# Minibinder swaps against an Exiguobacterium DUF402 protein

The target was a DUF402 domain-containing protein from Exiguobacterium.

Target sequence: MAKRKYANRRDWERILKNRYAQERVQTEQFSGVVALFQIDEVRAPLYKKHKGEEFIVADAGFAWLQYFPDNEPFGVTVMINPEGEIVQWYIDLVDRIGEENGIPYMDDLLLDILVFPNGDIVKKDEDEFEEAAESGELTPEQVERGWREFEATLERIERGDFIYFDLAKGHYEQLKQKL

Starting binder: HNMTPGEREREKRARALRLILILMGQYVKTAAAYANARSGEERALRARQMEEILRAIRELAEYL

Computed backbone of the complex, before any changes:
Amino acid sequence: MAKRKYANRRDWERILKNRYAQERVQTEQFSGVVALFQIDEVRAPLYKKHKGEEFIVADAGFAWLQYFPDNEPFGVTVMINPEGEIVQWYIDLVDRIGEENGIPYMDDLLLDILVFPNGDIVKKDEDEFEEAAESGELTPEQVERGWREFEATLERIERGDFIYFDLAKGHYEQLKQKL
Amino acid sequence: HNMTPGEREREKRARALRLILILMGQYVKTAAAYANARSGEERALRARQMEEILRAIRELAEYL
């Protein structure tokens, strides 16, 4: 089964110190929980690679601003560097979003979309999704729904219909005040 | 470089087909398990699984 990810990243051994805040938001633009995971100290930086270039997504001073929408088939994680600049949007296709002891979580379906500030869109984990479909880790219903929603979400992003690119700056400043 | 609309549609159809082929393989395995079921309960389970697989295939086929 797909992994469950908690908003406070409670089992992430890389993170030695963090601060956490969340807020339920109910506006015309967004309904759900927004959670800020502020990274203060790490065992080692987390590097990723795009087009042959390395970049950091987690280190001291980075923040992960996480959207848990009430009515979307995905969660969105906005990765923000110590200078306050977004380095990427990470969109997880989800089987469900829920809450445990007041903390939001998502159960991902192994299909991800990465979007970079320069407009690059990268589809992630399609091979892993197909392997999970073949092995039976995902049910036939999860396979069909997950892929259908993945394509629909990608289309929203490509046509400029993805509000989450516009929401992050305001919510980041708002949530920082609650740390 | 962004894909053209035609390239997007071709890629989408190719992925739907790949998933259909994967599910067809599961269908064959499940049909074998149905034929070899050792109880009425197991046979009923395999029948429900086969129905679920076919439903997913039909939904994916809409993209072909």

All structures and outcomes here were computed predictions, not laboratory measurements.

## E11Q, I22F and Q26Y

These binder swaps were computed to be strongly unfavorable, so the starting design remained the current lead. All lay in the first helix. Q11 kept only a hydrogen bond to target K123, where E11 had formed a salt bridge. F22 still met target E130 and E134 but lost A133. Y26 gave up a hydrogen bond to the A133 backbone and lay against target G136 and P140. Any of these losses could have contributed.

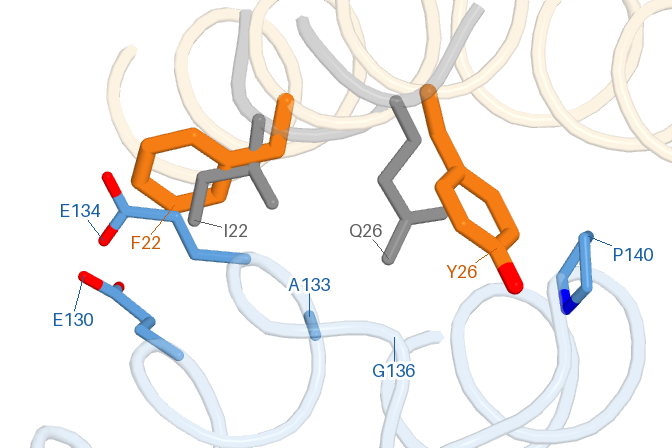
I22F and Q26Y near target E130, A133, E134 and P140, with old side chains gray, new ones orange and target residues blue. These views use one predicted model apiece and draw its polar contacts as dashes; some don't hold up in repeat predictions, and the text doesn't count them.

## I22D, L23Y and Q26G

This candidate was also computed to be very unfavorable, and no reliable binding arrangement emerged. Binder I22 had rested on target E130, A133 and E134, so aspartate may have been repelled by the glutamates. Tyrosine enlarged the side chain facing target P140, while glycine removed the hydrogen-bonding side chain at 26 and may have loosened the helix.

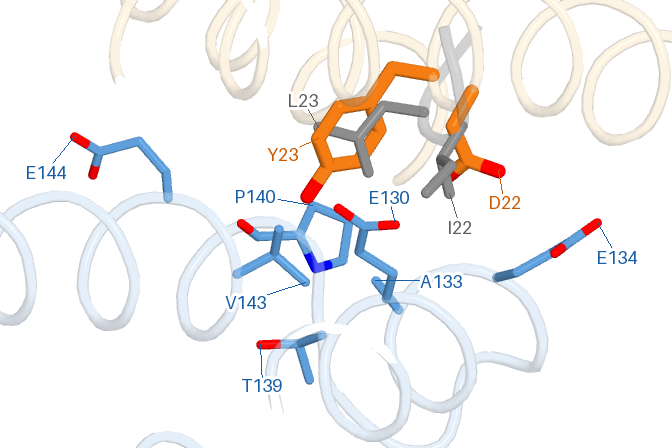
L23Y and I22D, overlaid on the earlier pose, near target E130, A133, E134 and P140.

## I22A, Q26D and L60K

The computed effect was heavily unfavorable, with the binder's placement left uncertain. Alanine shortened binder position 22, and aspartate put a negative charge near the target A133 backbone. In the second helix, L60 had covered target E144 and W147. Lysine might complement the glutamate, but would probably suit the tryptophan less well than leucine.

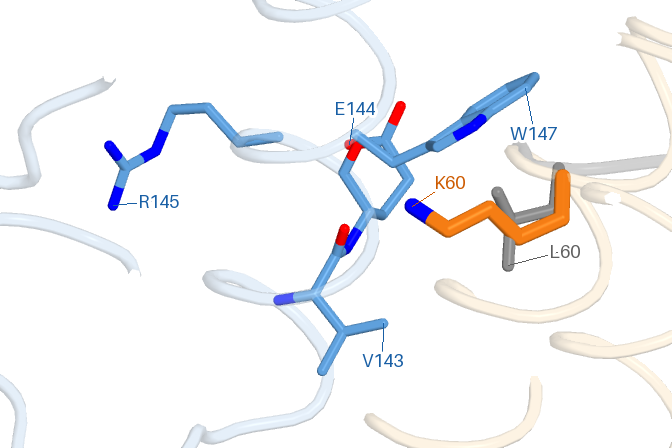
L60K, overlaid on the earlier pose, near target V143, E144 and W147.

## L19Q, A56Q and Y63A

Together these were computed to be highly unfavorable, and the model could not dock the candidate with confidence. Binder L19 had sat among target F129, V143 and W147, a hydrophobic patch where a polar amide would plausibly be costly. The other swaps enlarged A56 beside target P140 and removed the Y63 ring from W147.

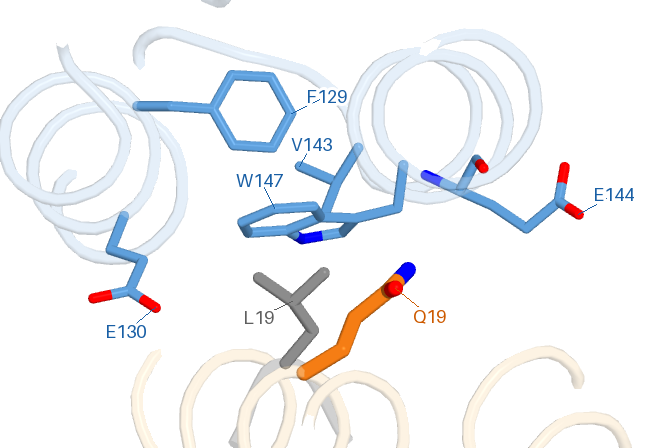
L19Q near target F129, V143 and W147.

## Y63R

This single swap was computed to be favorable, and the candidate became the current lead. Near the end of the binder's second helix, tyrosine had leaned on target W147, whereas arginine lay against target R148. Arginines can stack despite their like charges, and a cation may suit this generally acidic surface. Binder R15 also gained a salt bridge to target D127, while K12 and A16 lost touch with W147, so the benefit may not have been purely local.

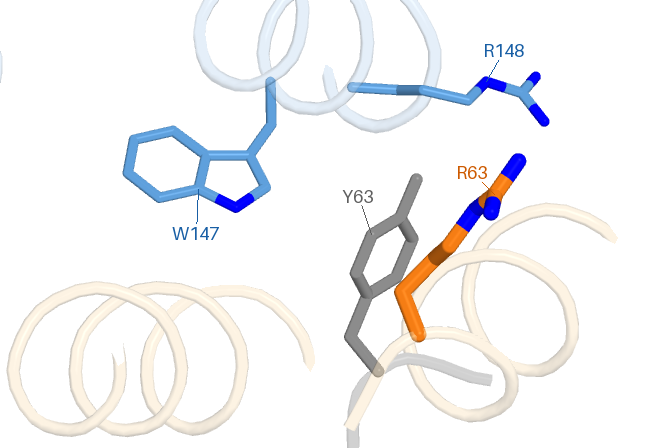
Y63R beside target W147 and R148.

## M3Q, K12R and Q26N

The trio was computed to be favorable and was carried forward into the current lead. In the binder's N-terminal loop, Q3 hydrogen-bonded to target K123, which methionine had only grazed. R12 kept the contact with target E151, and the shorter N26 kept the hydrogen bond to the A133 backbone. Binder R15 shifted away from target D127 and E130 toward F150 and E151, and A16 returned to W147. No single swap could be credited.

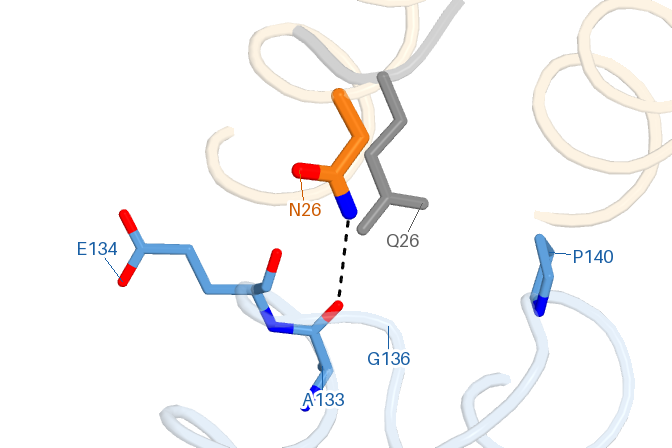
Q26N near target A133, E134, G136 and P140.

## R15K, R18H and L60Y

A large unfavorable change was computed for this set, which yielded no trustworthy pose. Binder R15 had bridged target E126 and E151 while resting on F150, a job that lysine's smaller charged group may do less well. Histidine probably weakened the charge pairing of position 18 with target E130, and tyrosine added bulk where L60 had met W147.

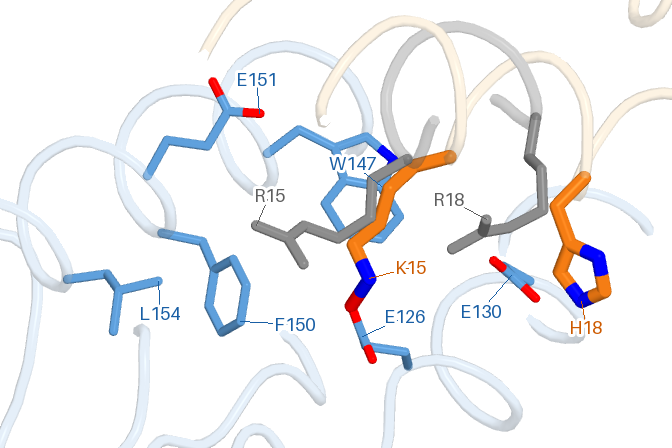
R15K and R18H near target E126, E130, F150 and E151.

## R12E

Reversing this charge was computed to be unfavorable. Binder E12 still touched target E151 and also reached W147, but now placed one acid beside another, a likely source of repulsion. Farther away, binder R63 lost its contact with target R148 and a salt bridge it had made to E144 in the current lead.

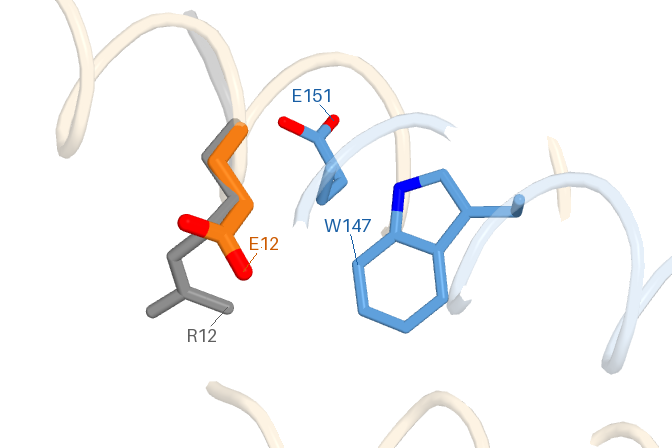
R12E beside target W147 and E151.

## R18N

This swap was computed to be roughly neutral and was not kept. Binder R18 had formed a salt bridge with target E130, and asparagine replaced it with a hydrogen bond. Binder R15 meanwhile traded target F150 and E151 for D127. A neutral polar partner for E130 thus appeared sufficient.

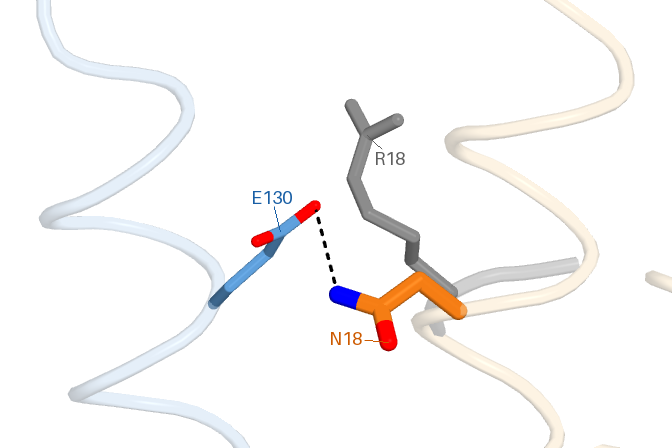
R18N beside target E130.

## H1Q, N2Q and R63N

For this candidate the computed outcome was unfavorable. The first two binder residues only brushed the target before and after, around G119 to I121 and, for Q1, at K51. The clearer change was at 63, where arginine had engaged target E144, W147 and R148 and asparagine made no lasting contact. Lost reach and charge were a plausible cause, though this swap was not tested alone.

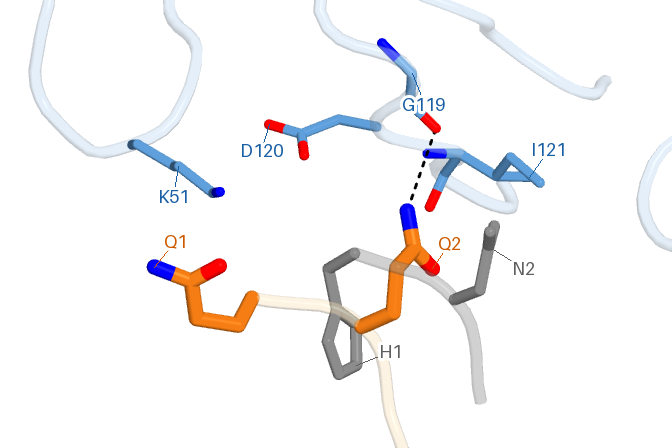
N2Q and H1Q near target K51, G119, D120 and I121.

## L19Y, I22M and L60Y

These swaps were computed to be unfavorable, and the binder adopted a different pose. Y19 left the target's F129, V143 and W147 patch for F165, and M22 moved to target W89. Y60 lay along target E158 to G160 and hydrogen-bonded to the I157 backbone. The tyrosines may have been too bulky for the spaces the leucines had filled.

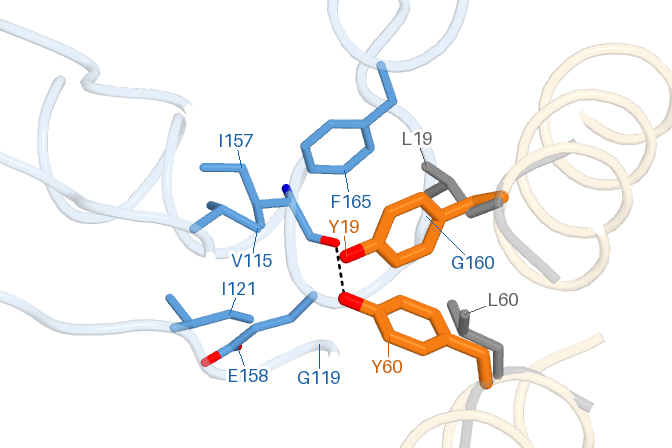
L19Y and L60Y, with the old binder overlaid on the new pose, near target I157, E158, G160 and F165.

## I22R, L23K and E52D

The result was computed to be sharply unfavorable, without a dependable pose. Although binder I22 had lain between target E130 and E134, it had also covered A133, and L23 had covered P140. Charged replacements may have spoiled this nonpolar packing despite the nearby acids. Binder E52 had made only glancing contact with P140.

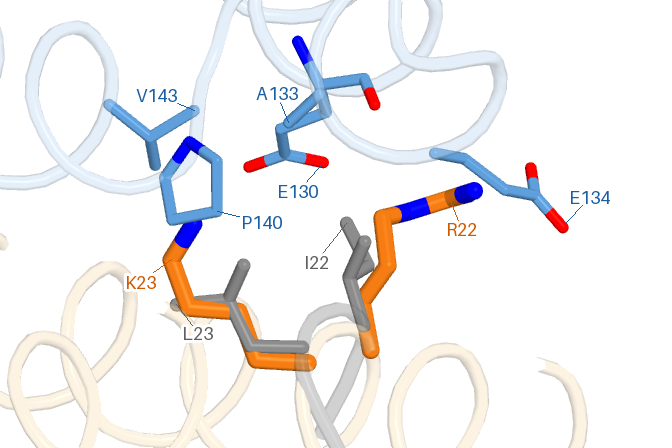
I22R and L23K, overlaid on the earlier pose, near target E130, A133, E134 and P140.

## L23H, E59Q and L60A

This combination was computed to be markedly unfavorable. Binder H23 kept target P140, reached V143 and hydrogen-bonded to E144, while Q59 removed a like-charge pairing with E144. Both looked helpful, but A60 lost target W147 and hardly reached E144. Losing the leucine's packing was the likeliest explanation, though the swaps were not separated.

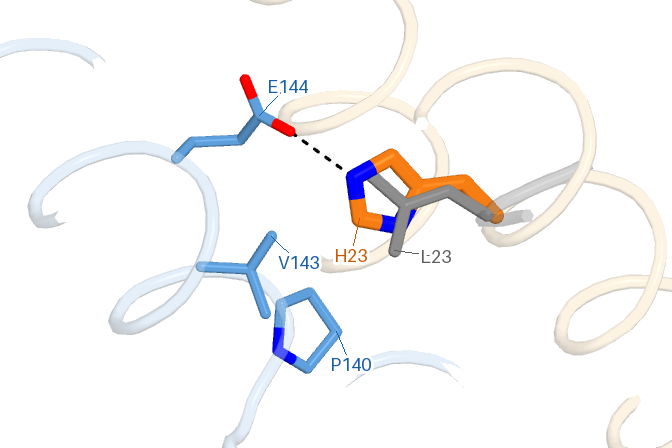
L23H near target P140, V143 and E144.

## L23F, L45E and E59K

These were computed to be favorable, and all three entered the current lead. Binder F23 extended the leucine's contact with target P140 to V143, laying a nonpolar ring over nonpolar residues. K59 still lay against target E144 but no longer shared its charge. Position 45 had no persistent target contact in either form. The gain came despite binder I53 leaving P140 and R63 losing its salt bridge to E144, and could not be assigned to one swap.

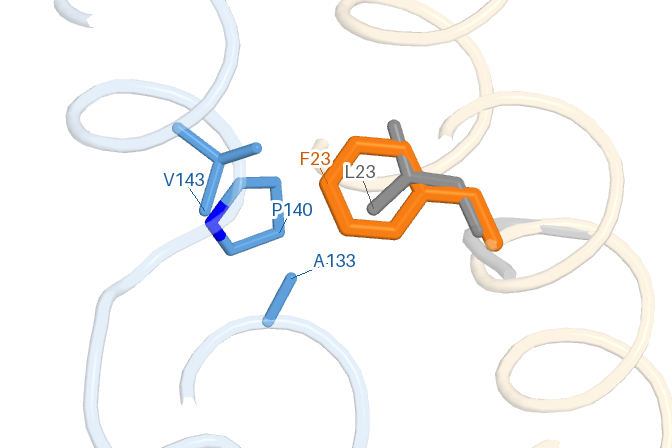
L23F near target A133, P140 and V143.

## R12Y

Tyrosine here was computed to be unfavorable. Binder Y12 touched both target W147 and E151, but offered the glutamate no positive charge. Binder R15 also lost its hold on target F150 and E151, and A16 left W147. Together with R12E, this suggested that charge mattered more at 12 than added contact with the tryptophan.

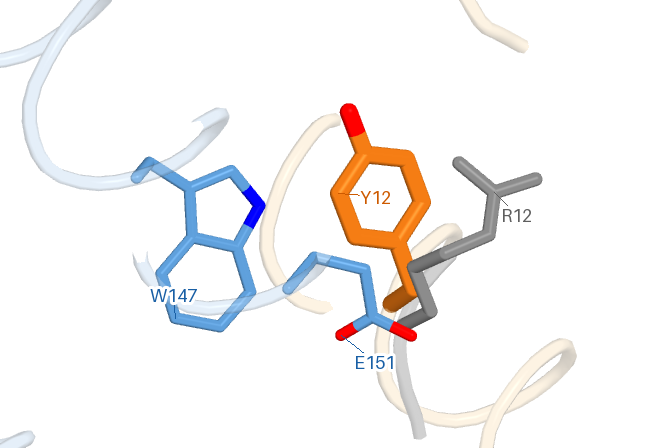
R12Y beside target W147 and E151.

## R12A, A56N and L60H

The computed outcome was strongly unfavorable, and the binder found no well-defined position. Alanine removed the cation beside target E151. Asparagine and histidine introduced polar groups where binder A56 and L60 had packed against target P140 and W147, respectively. Each change could have played a part.

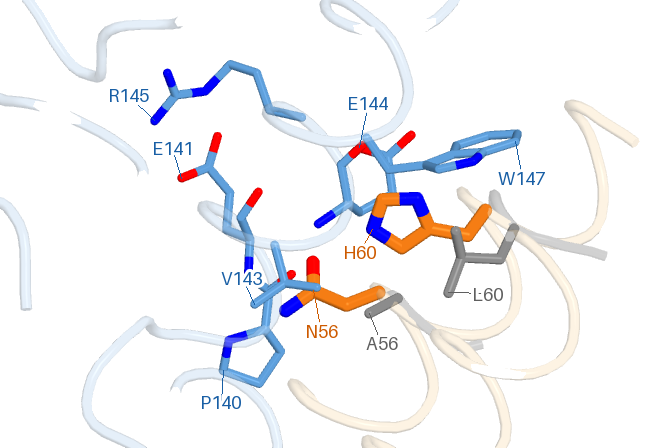
A56N and L60H, overlaid on the earlier pose, near target P140, E144 and W147.

## The final design

The best design overall carried M3Q, K12R, L23F, Q26N, L45E, E59K and Y63R. It was computed to be far more favorable than the start, with a confidently predicted interface.

Final binder: HNQTPGERERERRARALRLILIFMGNYVKTAAAYANARSGEERAERARQMEEILRAIRKLAERL

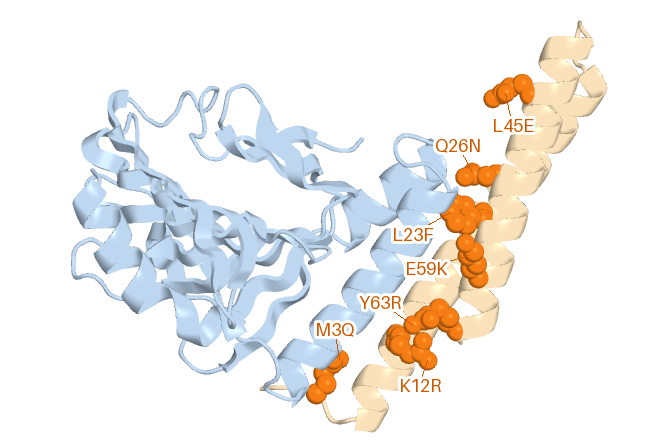
The final complex, with the target pale blue, the binder pale orange and side chains that differ from the start as orange spheres.

## What the target wanted from a binder

The predictions favored a hydrophobic center: binder L19 on target F129, V143 and W147, I22 on A133, F23 on P140 and V143, and L60 on W147, with small alanines at 16 and 56. Every candidate that replaced L19, I22 or L60 was computed to be unfavorable, although each carried other swaps too.

Around that center, the predictions favored cations facing the target's acids: binder R8 at E158, R12 at E151, R15 between E126 and E151, and K59 at E144. Arginine was preferred at 63, beside target W147 and R148, while position 18 accepted arginine or asparagine opposite E130. At the edges, binder Q3 and E11 paired with target K123, and N26 hydrogen-bonded to the backbone of A133 and E134.

The predictions argued against an acid or tyrosine at binder position 12 and, less directly, against making the center charged, more polar or smaller, or placing tyrosines at 19 and 60.